The site on this bacterial ribosomal subunit interface protein posed a mixed chemical problem. Its strands displayed aromatic rings among lysines and aspartates, and an adjoining loop carried an arginine and several polar side chains. A binder had to cover the nonpolar surface while accommodating the charges beside it.

The target sequence: MKLAFWFDRVSTEGDIKRKIAKKLAGLDKYLKHVSSDLREGWVKLSKGERWGYKVKVDLKIPGKDVVAEGRDENLLTAVDQVMNKLQQGLKKKIGKEKAKRR

The starting antibody Fv: VH: QVQLVQSGAEVKKPGSSVKVSCKASGYTFRFSAIHWVRQAPGQGLEWMGEIFPFDGEIDYNQRFKGRVTITADESTSTAYMELSSLRSEDTAVYYCARSLMLRGNLLTIWGQGTLVTVSS VL: DIVMTQTPLSLSVTPGQPASISCRSSQSVVDNNGFAFLHWYLQKPGQSPQLLIYEASNRASGVPDRFSGSGSGTDFTLKISRVEAEDVGVYYCMQTFEIPDTFGQGTKLEIK

Co-folded model of the target and the binder:
């Protein structure tokens, strides 16, 4: 999955993009029917309340995008929230596509 | 290379509006926020707001909310700032600036500035 | 809003001598991970501002190593080890810890 990152008033450790990419790679199993060239994601990191993080991920895949947000004082915890929501969104999208073909 | 080119100077009457453009080149426009910063003659810098063209999210300095409108047109790689109900205190140079994608809010590329003069 | 206070507001320096500019914020601009959302810009006469130092102490690309930044919490310093004629202009600190982003009043640096 190809990922683009945007940092809005946040600074992170030097390897954070790799850590986020590794977590989001777990979604590839729900994208087996999507060409690898069409598996794109956009990750926006911004401030949460006071000194935490807001993470927004937009999966740019054929059809309607799958989008989720997460917020936590810990950045990778916020990413886990997003991961769970994206997983749920992808499962719903796959189920709807299978129902239509039947 | 990376450039931000702004529209030309304007002279306006109190109560009118001005719309300043900021055309970006040399990078993918939707990947970076565009900020607006003004500087009254002989004064310091004042942050007005920002737009992130990818998702259209906008943040305004509350001081200007209600009079300022920030927009972006991805198809022309151009950001706009419109200031309404102009007062003489709004006489300033208006800058657009691009933030770094990987370090947010760092204003590394600035436009040349647009002088807006508000006078009777 | 976070108020940024610079001292001095004006500085006249003999070429080759050091200069030091203080920036203080009305509240901490450092996050729980120790990242300082405090940056320094230089506006040379007749030019747009340019980034000098980001996150308190990191030099931007192309900035000479005679410029250094330090500080944490609410108290930050920009130092020029040996002032050169090209360093003339107005120096601004900027916080980006919370919206609205705010600048200090500026410190005008002149050559004696």
């Amino acid at each position: 999955m190809k990922l683009a990152f945007w940092f809005d008033r946040v600074s992170t450790e030097g390897d954070i993009k790799r850590k986020i990419a590794k977590k989001l790679a777990g979604l590839d199993k729900y994208l087996k029917h999507v060409s690898s060239d069409l598996r794109e994601g956009w990750v926006k990191l911004s401030k949460g309340e006071r000194w935490g993080y807001k993470v927004k991920v937009d999966l740019k895949i054929p059809g309607k995008d799958v989008v989720a947000e997460g917020r936590d004082e810990n950045l990778l915890t916020a990413v886990d929230q997003v991961m769970n929501k994206l997983q749920q969104g992808l499962k719903k999208k796959i189920g709807k596509e299978k129902a239509k073909r039947r | 290379q990376v450039q931000l080119v702004q529209s030309g100077a304007e002279v306006k009457k109190p109560g009118s509006s001005v719309k300043v453009s900021c055309k970006a080149s040399g990078y993918t426009f939707r990947f970076s926020a565009i900020h607006w910063v003004r500087q009254a003659p002989g004064q310091g810098l004042e942050w007005m707001g920002e737009i992130f063209p990818f998702d259209g999210e906008i943040d305004y300095n509350q001081r200007f909310k209600g009079r300022v409108t920030i927009t972006a047109d991805e198809s022309t790689s151009t950001a706009y700032m419109e200031l309404s109900s102009l007062r003489s205190e709004d006489t300033a140079v208006y800058y657009c600036a691009r933030s770094l994608m990987l370090r947010g809010n760092l204003l590394t590329i600035w436009g040349q500035g647009t002088l807006v003069t508000v006078s009777s | 809003d976070i108020v940024m206070t610079q001292t001095p507001l004006s500085l006249s320096v003999t070429p080759g001598q050091p200069a030091s500019i203080s920036c203080r914020s009305s509240q901490s601009v450092v996050d729980n991970n120790g990242f300082a959302f405090l940056h320094w810009y230089l506006q040379k006469p007749g030019q747009s501002p340019q980034l000098l130092i980001y996150e308190a102490s990191n030099r931007a690309s192309g900035v000479p190593d005679r410029f250094s930044g330090s500080g944490s919490g609410t108290d930050f310093t920009l130092k020029i080890s040996r002032v050169e004629a090209e360093d003339v202009g107005v120096y601004y600190c900027m916080q980006t810890f919370e919206i609205p982003d705010t600048f200090g009043q500026g410190t005008k640096l002149e050559i004696k």

Nothing here was measured; every structure and outcome is a prediction. HC and LC mark the antibody's heavy and light chains, each numbered sequentially, and residues outside them are identified as the target's. Each design was made from the best one so far, called the template.

## Design 1: HC 54 and LC 32

Computationally, the design carrying HC phenylalanine 54 to glutamate and LC asparagine 32 to phenylalanine bound less well than the template. In CDR-H2, HC Phe54 had rested against target Trp42, Asp58 and Lys60, whereas LC Asn32 in CDR-L1 had no consistent partner. The variant could not be placed reliably. Trading a ring for a carboxylate near target Asp58 may have been costly, but neither edit was tested alone.

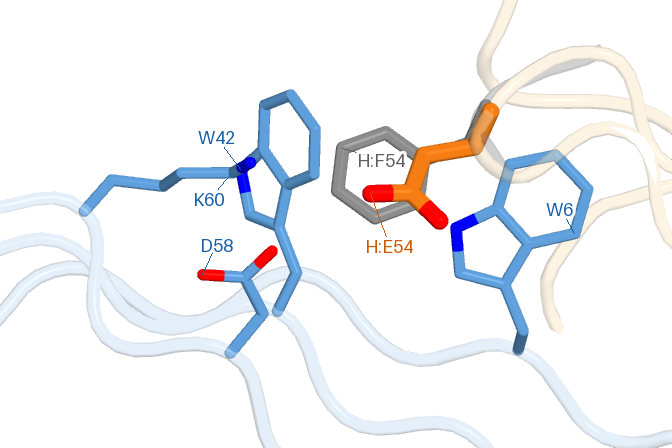
HC phenylalanine 54 to glutamate, with the old side chain gray, the new one orange, and target Trp6, Trp42, Asp58 and Lys60 blue. Throughout, dashed lines are the polar contacts of just the one model drawn; a bond that most other predictions lack is treated as absent in the text.

## Design 2: LC 101

With LC aspartate 101 to threonine, the antibody was predicted to bind more tightly. This CDR-L3 residue exchanged a salt bridge to target Arg9 for a hydrogen bond, and HC Asn105 gained a bond to that arginine's backbone. Since HC Glu50 and HC Asp59 already paired with the arginine, the aspartate may have cost more to bury than it returned. The threonine entered the template.

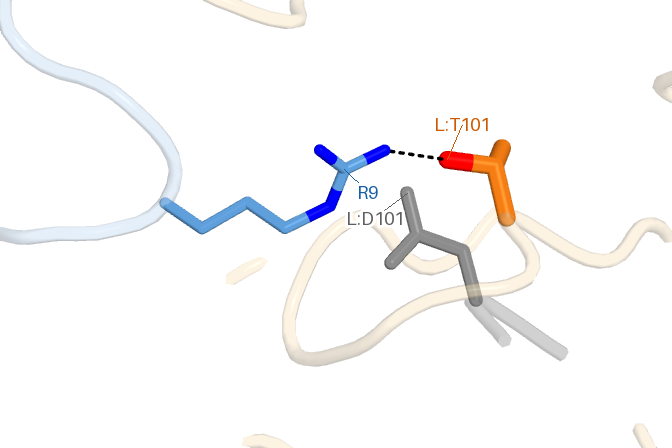
LC aspartate 101 to threonine, beside target Arg9.

## Design 3: LC 37

Had LC phenylalanine 37 to tyrosine gone ahead, the template would have been by far the better predicted binder. The CDR-L1 ring had lain against target Arg9, Val10 and Ser11, and the variant gave no dependable structure. Tyrosine adds only a hydroxyl, so perhaps there was no room or bonding partner for it.

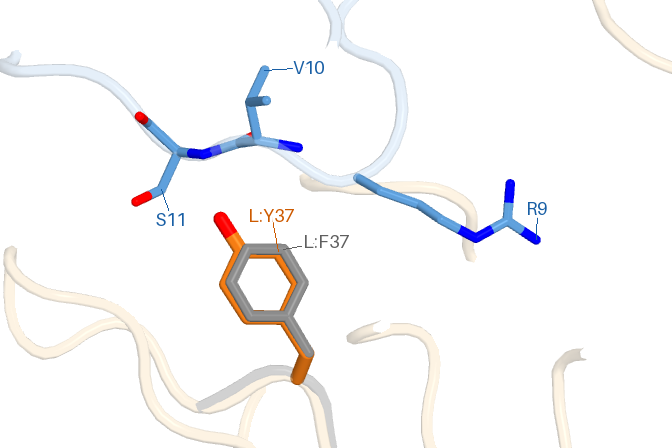
LC phenylalanine 37 to tyrosine, laid onto the earlier pose, with target Arg9, Val10 and Ser11.

## Design 4: HC 105

Think of HC asparagine 105 to phenylalanine as a downgrade to predicted binding. In CDR-H3, the asparagine had hydrogen-bonded to target Asp8 and the backbone of target Arg9. The new binding mode was uncertain, but a bulky ring with no polar atoms plausibly suited these neighbours poorly.

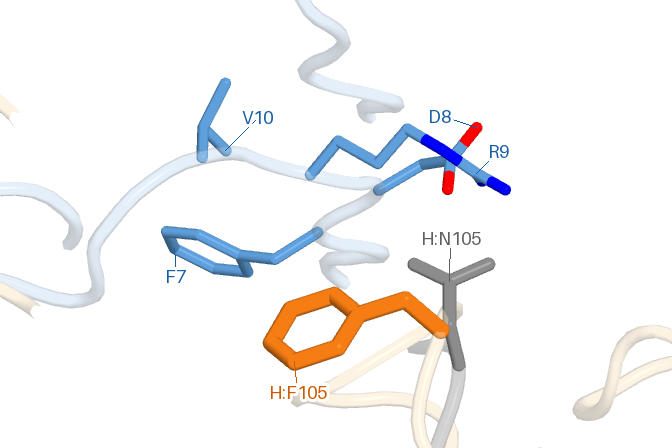
HC asparagine 105 to phenylalanine, near target Phe7, Asp8, Arg9 and Val10.

## Design 5: LC 37 and 97

Computationally, the design carrying LC phenylalanine 37 to leucine and LC phenylalanine 97 to tyrosine bound far less well than the template. LC Phe37 had covered the target loop from Arg9 to Ser11, while LC Phe97 in CDR-L3 had bonded to target Lys47 through its own backbone. No trustworthy pose emerged. Losing the flat ring at LC 37 was a plausible cause, though the edits could not be separated.

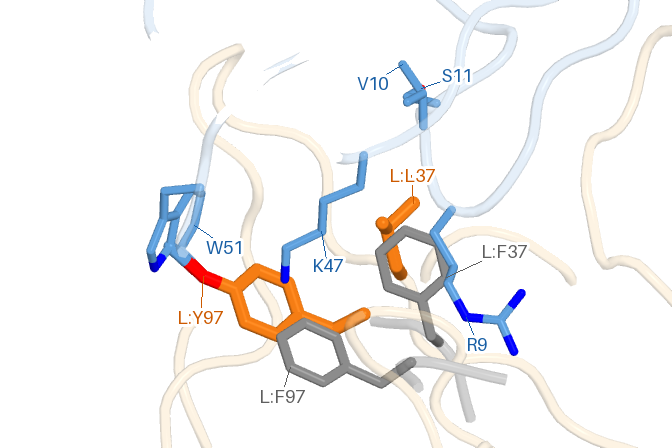
LC phenylalanine 37 to leucine and LC phenylalanine 97 to tyrosine, with target Arg9, Val10, Ser11, Lys47 and Trp51.

## Design 6: HC 31 and 104

With HC phenylalanine 31 to proline and HC glycine 104 to leucine, the modelled antibody appeared to bind more tightly. In the template, HC Phe31 of CDR-H1 had only grazed target Trp6. The proline nestled against target Trp6 and Trp42, its backbone hydrogen-bonding to the former. HC Leu104 kept the glycine's main-chain bond to target Phe7 and added contact along target Trp6, Phe7 and Asp8, while HC Leu102 also gained a main-chain bond to target Phe7.

Closer coverage of this strand probably outweighed some packing lost elsewhere. Neither edit could claim the gain alone, and both were carried forward.

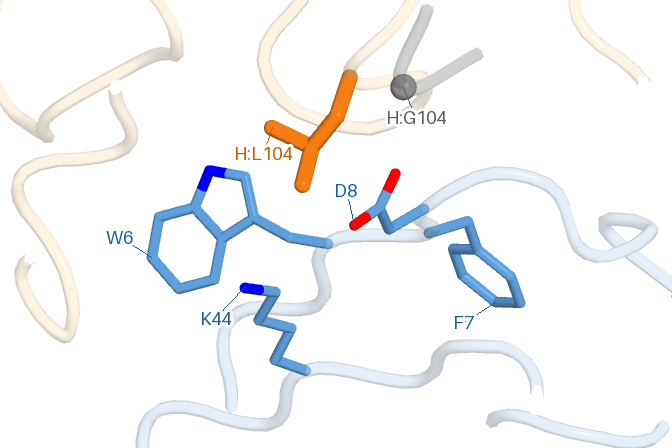
HC glycine 104 to leucine, with target Trp6, Phe7, Asp8 and Lys44.

## Design 7: LC 35

If LC phenylalanine 35 to asparagine had been adopted, predicted binding would have fallen below the template's. The CDR-L1 ring had spanned target Ser11, Thr12 and Glu13, but the smaller amide reached only the serine. HC Leu102 also lost its hold on target Phe7. Even a polar loop, it seemed, could benefit from a broad ring lying across it.

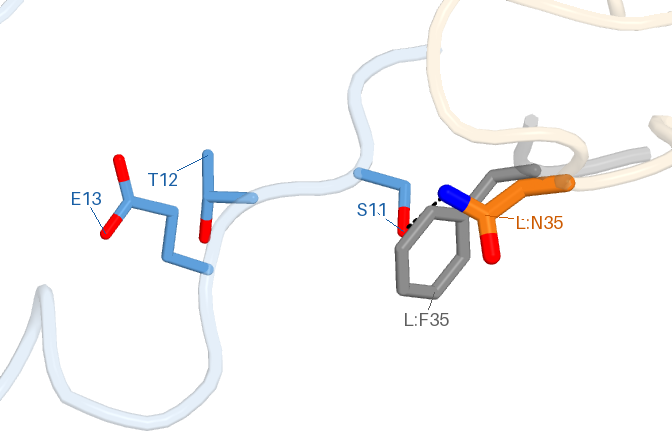
LC phenylalanine 35 to asparagine, beside target Ser11, Thr12 and Glu13.

## Design 8: HC 102 and 105

HC leucine 102 to methionine with HC asparagine 105 to glutamine amounted to a neutral pair for predicted binding. The methionine preserved the main-chain bond to target Phe7 and traded contact with target Phe5 for target Lys17. The glutamine hydrogen-bonded to target Asp8 and Arg9. Both edits conserved the local chemistry, which may explain the tie, and the template stood.

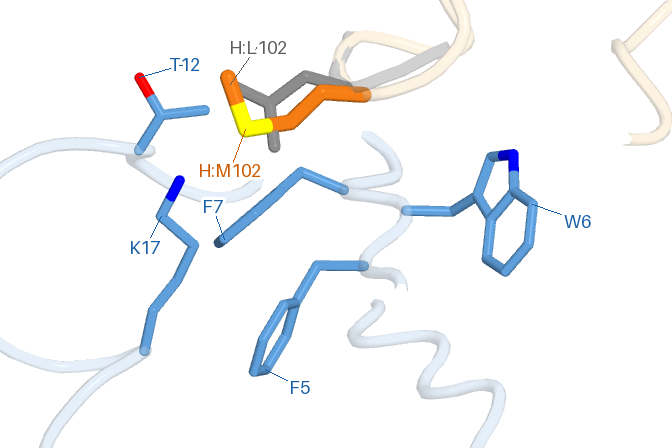
HC leucine 102 to methionine, with target Phe5, Phe7 and Lys17 among its neighbours.

## Design 9: LC 98

Computationally, the design carrying LC glutamate 98 to histidine bound comparably to the template. Either residue used its backbone to bond to target Arg9, so side-chain identity probably mattered little at this CDR-L3 position. The edit was not retained.

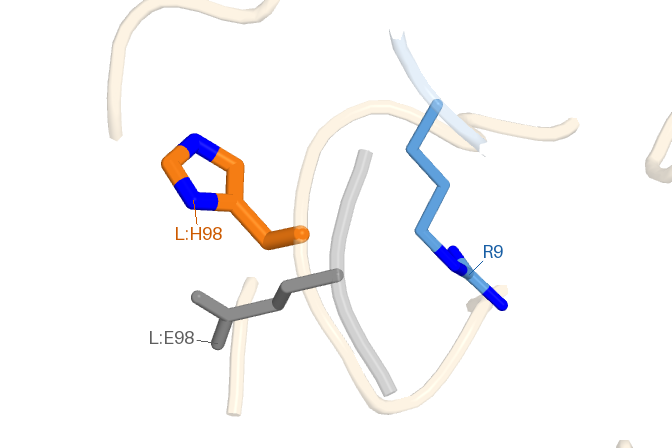
LC glutamate 98 to histidine, near target Arg9.

## Design 10: HC 52

With HC phenylalanine 52 to aspartate, the antibody was predicted to bind less tightly. The CDR-H2 ring had touched both target Trp6 and Lys44. Aspartate formed a salt bridge with the lysine but gave up the tryptophan. The new charge pair apparently did not repay the lost aromatic packing, perhaps because this loop was already acidic.

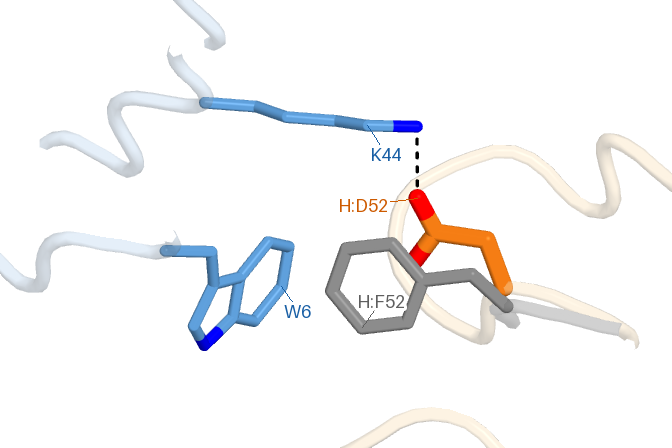
HC phenylalanine 52 to aspartate, with target Trp6 and Lys44.

## Design 11: HC 31

Had HC proline 31 to tyrosine gone ahead, the template would have been much the stronger predicted binder. Tyrosine retained the backbone bond to target Trp6 and the packing against target Trp6 and Trp42, so its own contacts did not explain the drop. Elsewhere, HC Leu102 lost packing with target Phe7, and LC Thr96 lost its bond to target Arg9. Proline's compact, rigid ring may have helped seat the wider interface.

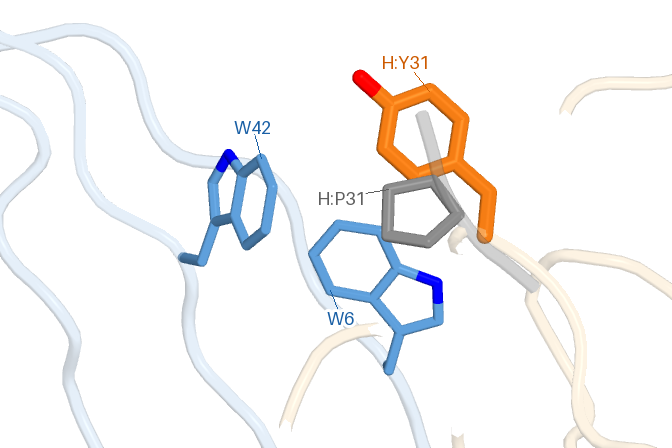
HC proline 31 to tyrosine, beside target Trp6 and Trp42.

## Design 12: HC 102 and 104

Think of HC leucine 102 to isoleucine plus HC leucine 104 to tyrosine as a step down in computed binding. Both new residues still touched target Phe7, but neither kept its main-chain bond to it, and the tyrosine lacked the leucine's contacts with target Trp6 and Asp8. Branching near the backbone, the larger ring, or both may have pushed CDR-H3 out of alignment with the strand.

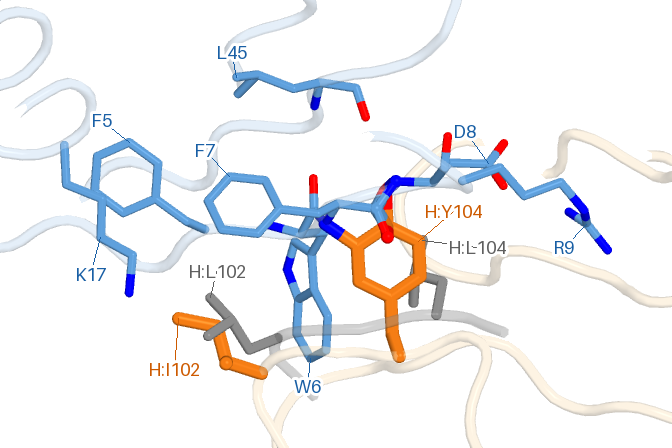
HC leucine 102 to isoleucine and HC leucine 104 to tyrosine, with target Phe5 through Arg9, Lys17 and Leu45.

## Design 13: HC 105

Computationally, the design carrying HC asparagine 105 to glutamate bound better than the template, and replaced it. Glutamate kept the packing against target Arg9 and the bond to its backbone, despite approaching the like charge of target Asp8. HC Arg103 gained contact with target Phe7 and a bond to the backbone of target Val10, and LC Asp31 bonded to target Ser11. With no new salt bridge evident, the benefit may have come from these surrounding adjustments.

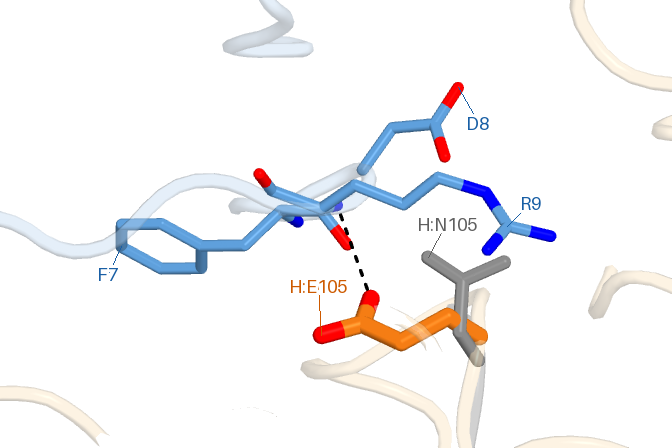
HC asparagine 105 to glutamate, with target Phe7, Asp8 and Arg9.

## Design 14: HC 30 and 31

With HC arginine 30 to isoleucine and HC proline 31 to methionine, the modelled antibody appeared to bind far less tightly. Contact at HC 30 moved from target Trp6 to target Trp42, while the methionine held on to the former and lost the latter. These modest changes hardly explained so large a fall. It fitted a structural role for the proline, although removing the arginine may also have mattered.

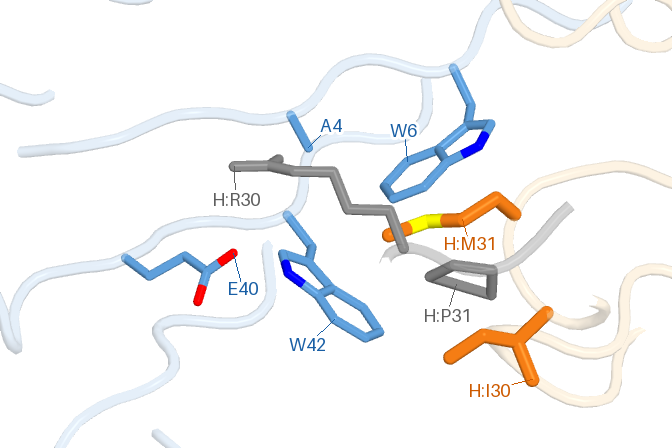
HC arginine 30 to isoleucine and HC proline 31 to methionine, near target Ala4, Trp6, Glu40 and Trp42.

## Design 15: HC 54 and 57

If HC phenylalanine 54 to methionine and HC glutamate 57 to asparagine had been adopted, predicted binding would have dropped far below the template's. The ring had lain across target Trp6, Trp42, Lys44 and Asp58, whereas methionine found no lasting contact. The asparagine merely brushed the surface, without the glutamate's salt bridge to target Lys44. The antibody also shifted, plausibly because CDR-H2 had lost packing and charge pairing together.

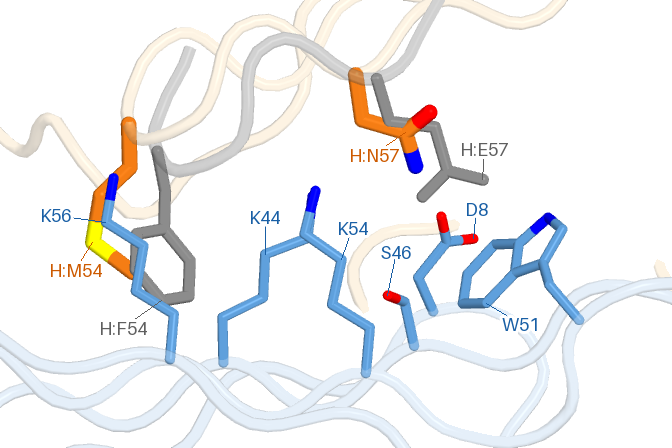
HC phenylalanine 54 to methionine and HC glutamate 57 to asparagine, with the old binder laid onto the new pose near target Asp8, Lys44, Trp51 and Lys56.

## Design 16: LC 33 and 37

LC asparagine 33 to glutamate with LC phenylalanine 37 to leucine was a large downgrade to predicted binding. The asparagine had bonded to the side chain and backbone of target Ser11; glutamate bonded to target Tyr53 instead. Leucine made only glancing contacts where the ring had pressed against target Arg9 and Val10. Either edit could have loosened CDR-L1's grip on the target loop.

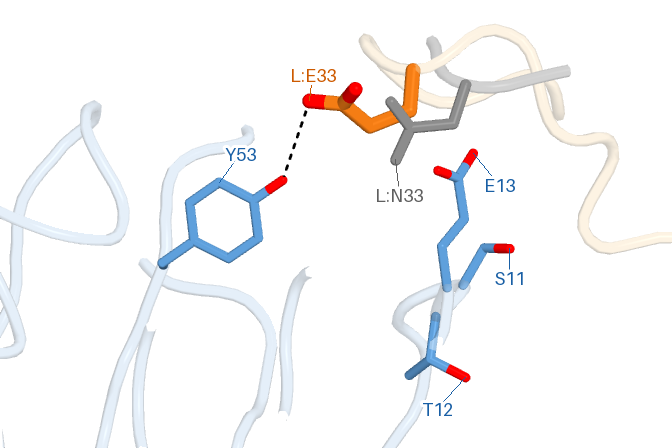
LC asparagine 33 to glutamate, with target Ser11, Thr12, Glu13 and Tyr53.

## Design 17: LC 31

Computationally, the design carrying LC aspartate 31 to phenylalanine bound less well than the template. The ring made contact with target Ser11 and Tyr53 but forfeited the aspartate's hydrogen bond to the serine, and LC Asn33 lost its bond to the same residue's backbone. Added bulk seemed a poor substitute for those polar contacts.

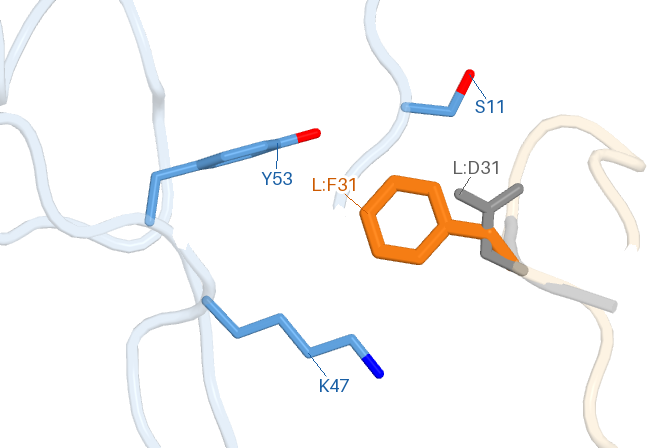
LC aspartate 31 to phenylalanine, near target Ser11, Lys47 and Tyr53.

## What the predictions favored

Design 13 was the best overall, carrying LC aspartate 101 to threonine, HC phenylalanine 31 to proline, HC glycine 104 to leucine and HC asparagine 105 to glutamate. It was predicted to bind far better than the starting antibody, with moderate confidence in the modelled interface.

Its sequence: VH: QVQLVQSGAEVKKPGSSVKVSCKASGYTFRPSAIHWVRQAPGQGLEWMGEIFPFDGEIDYNQRFKGRVTITADESTSTAYMELSSLRSEDTAVYYCARSLMLRLELLTIWGQGTLVTVSS VL: DIVMTQTPLSLSVTPGQPASISCRSSQSVVDNNGFAFLHWYLQKPGQSPQLLIYEASNRASGVPDRFSGSGSGTDFTLKISRVEAEDVGVYYCMQTFEIPTTFGQGTKLEIK

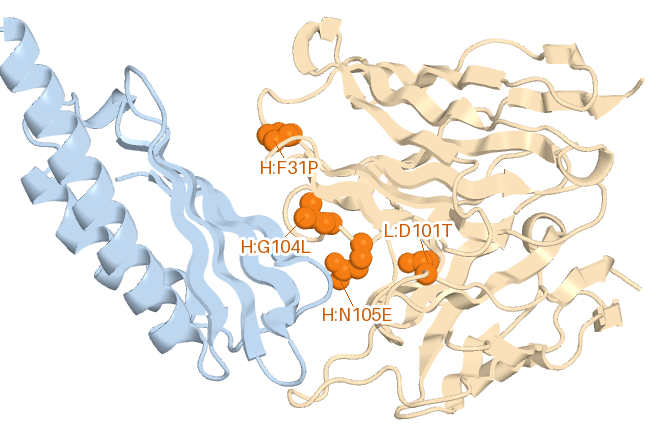
The whole final complex, with the target pale blue, the binder pale orange and the side chains that differ from the start as orange spheres.

Around target Trp6 and Trp42, the predictions favored nonpolar cover from a compact proline at HC 31 and phenylalanines at HC 52 and 54, with acids at HC 55 and 57 meeting target Lys44. At target Phe7, they favored main-chain hydrogen bonds from HC 102 and 104, where leucines served well and methionine seemed tolerable at HC 102.

Around target Arg9, they preferred polar partners, with glutamate at HC 105 and neutral threonine at LC 101. The rest of that loop was best served by phenylalanines at LC 35 and 37, and by small hydrogen-bonding side chains at LC 31 and 33 facing target Ser11.

Some of these preferences rested on paired edits. With that caution, the predictions argued against replacing the proline or those phenylalanines, putting rings where polar side chains made hydrogen bonds, and giving up aromatic packing or main-chain pairing, even in exchange for a new contact.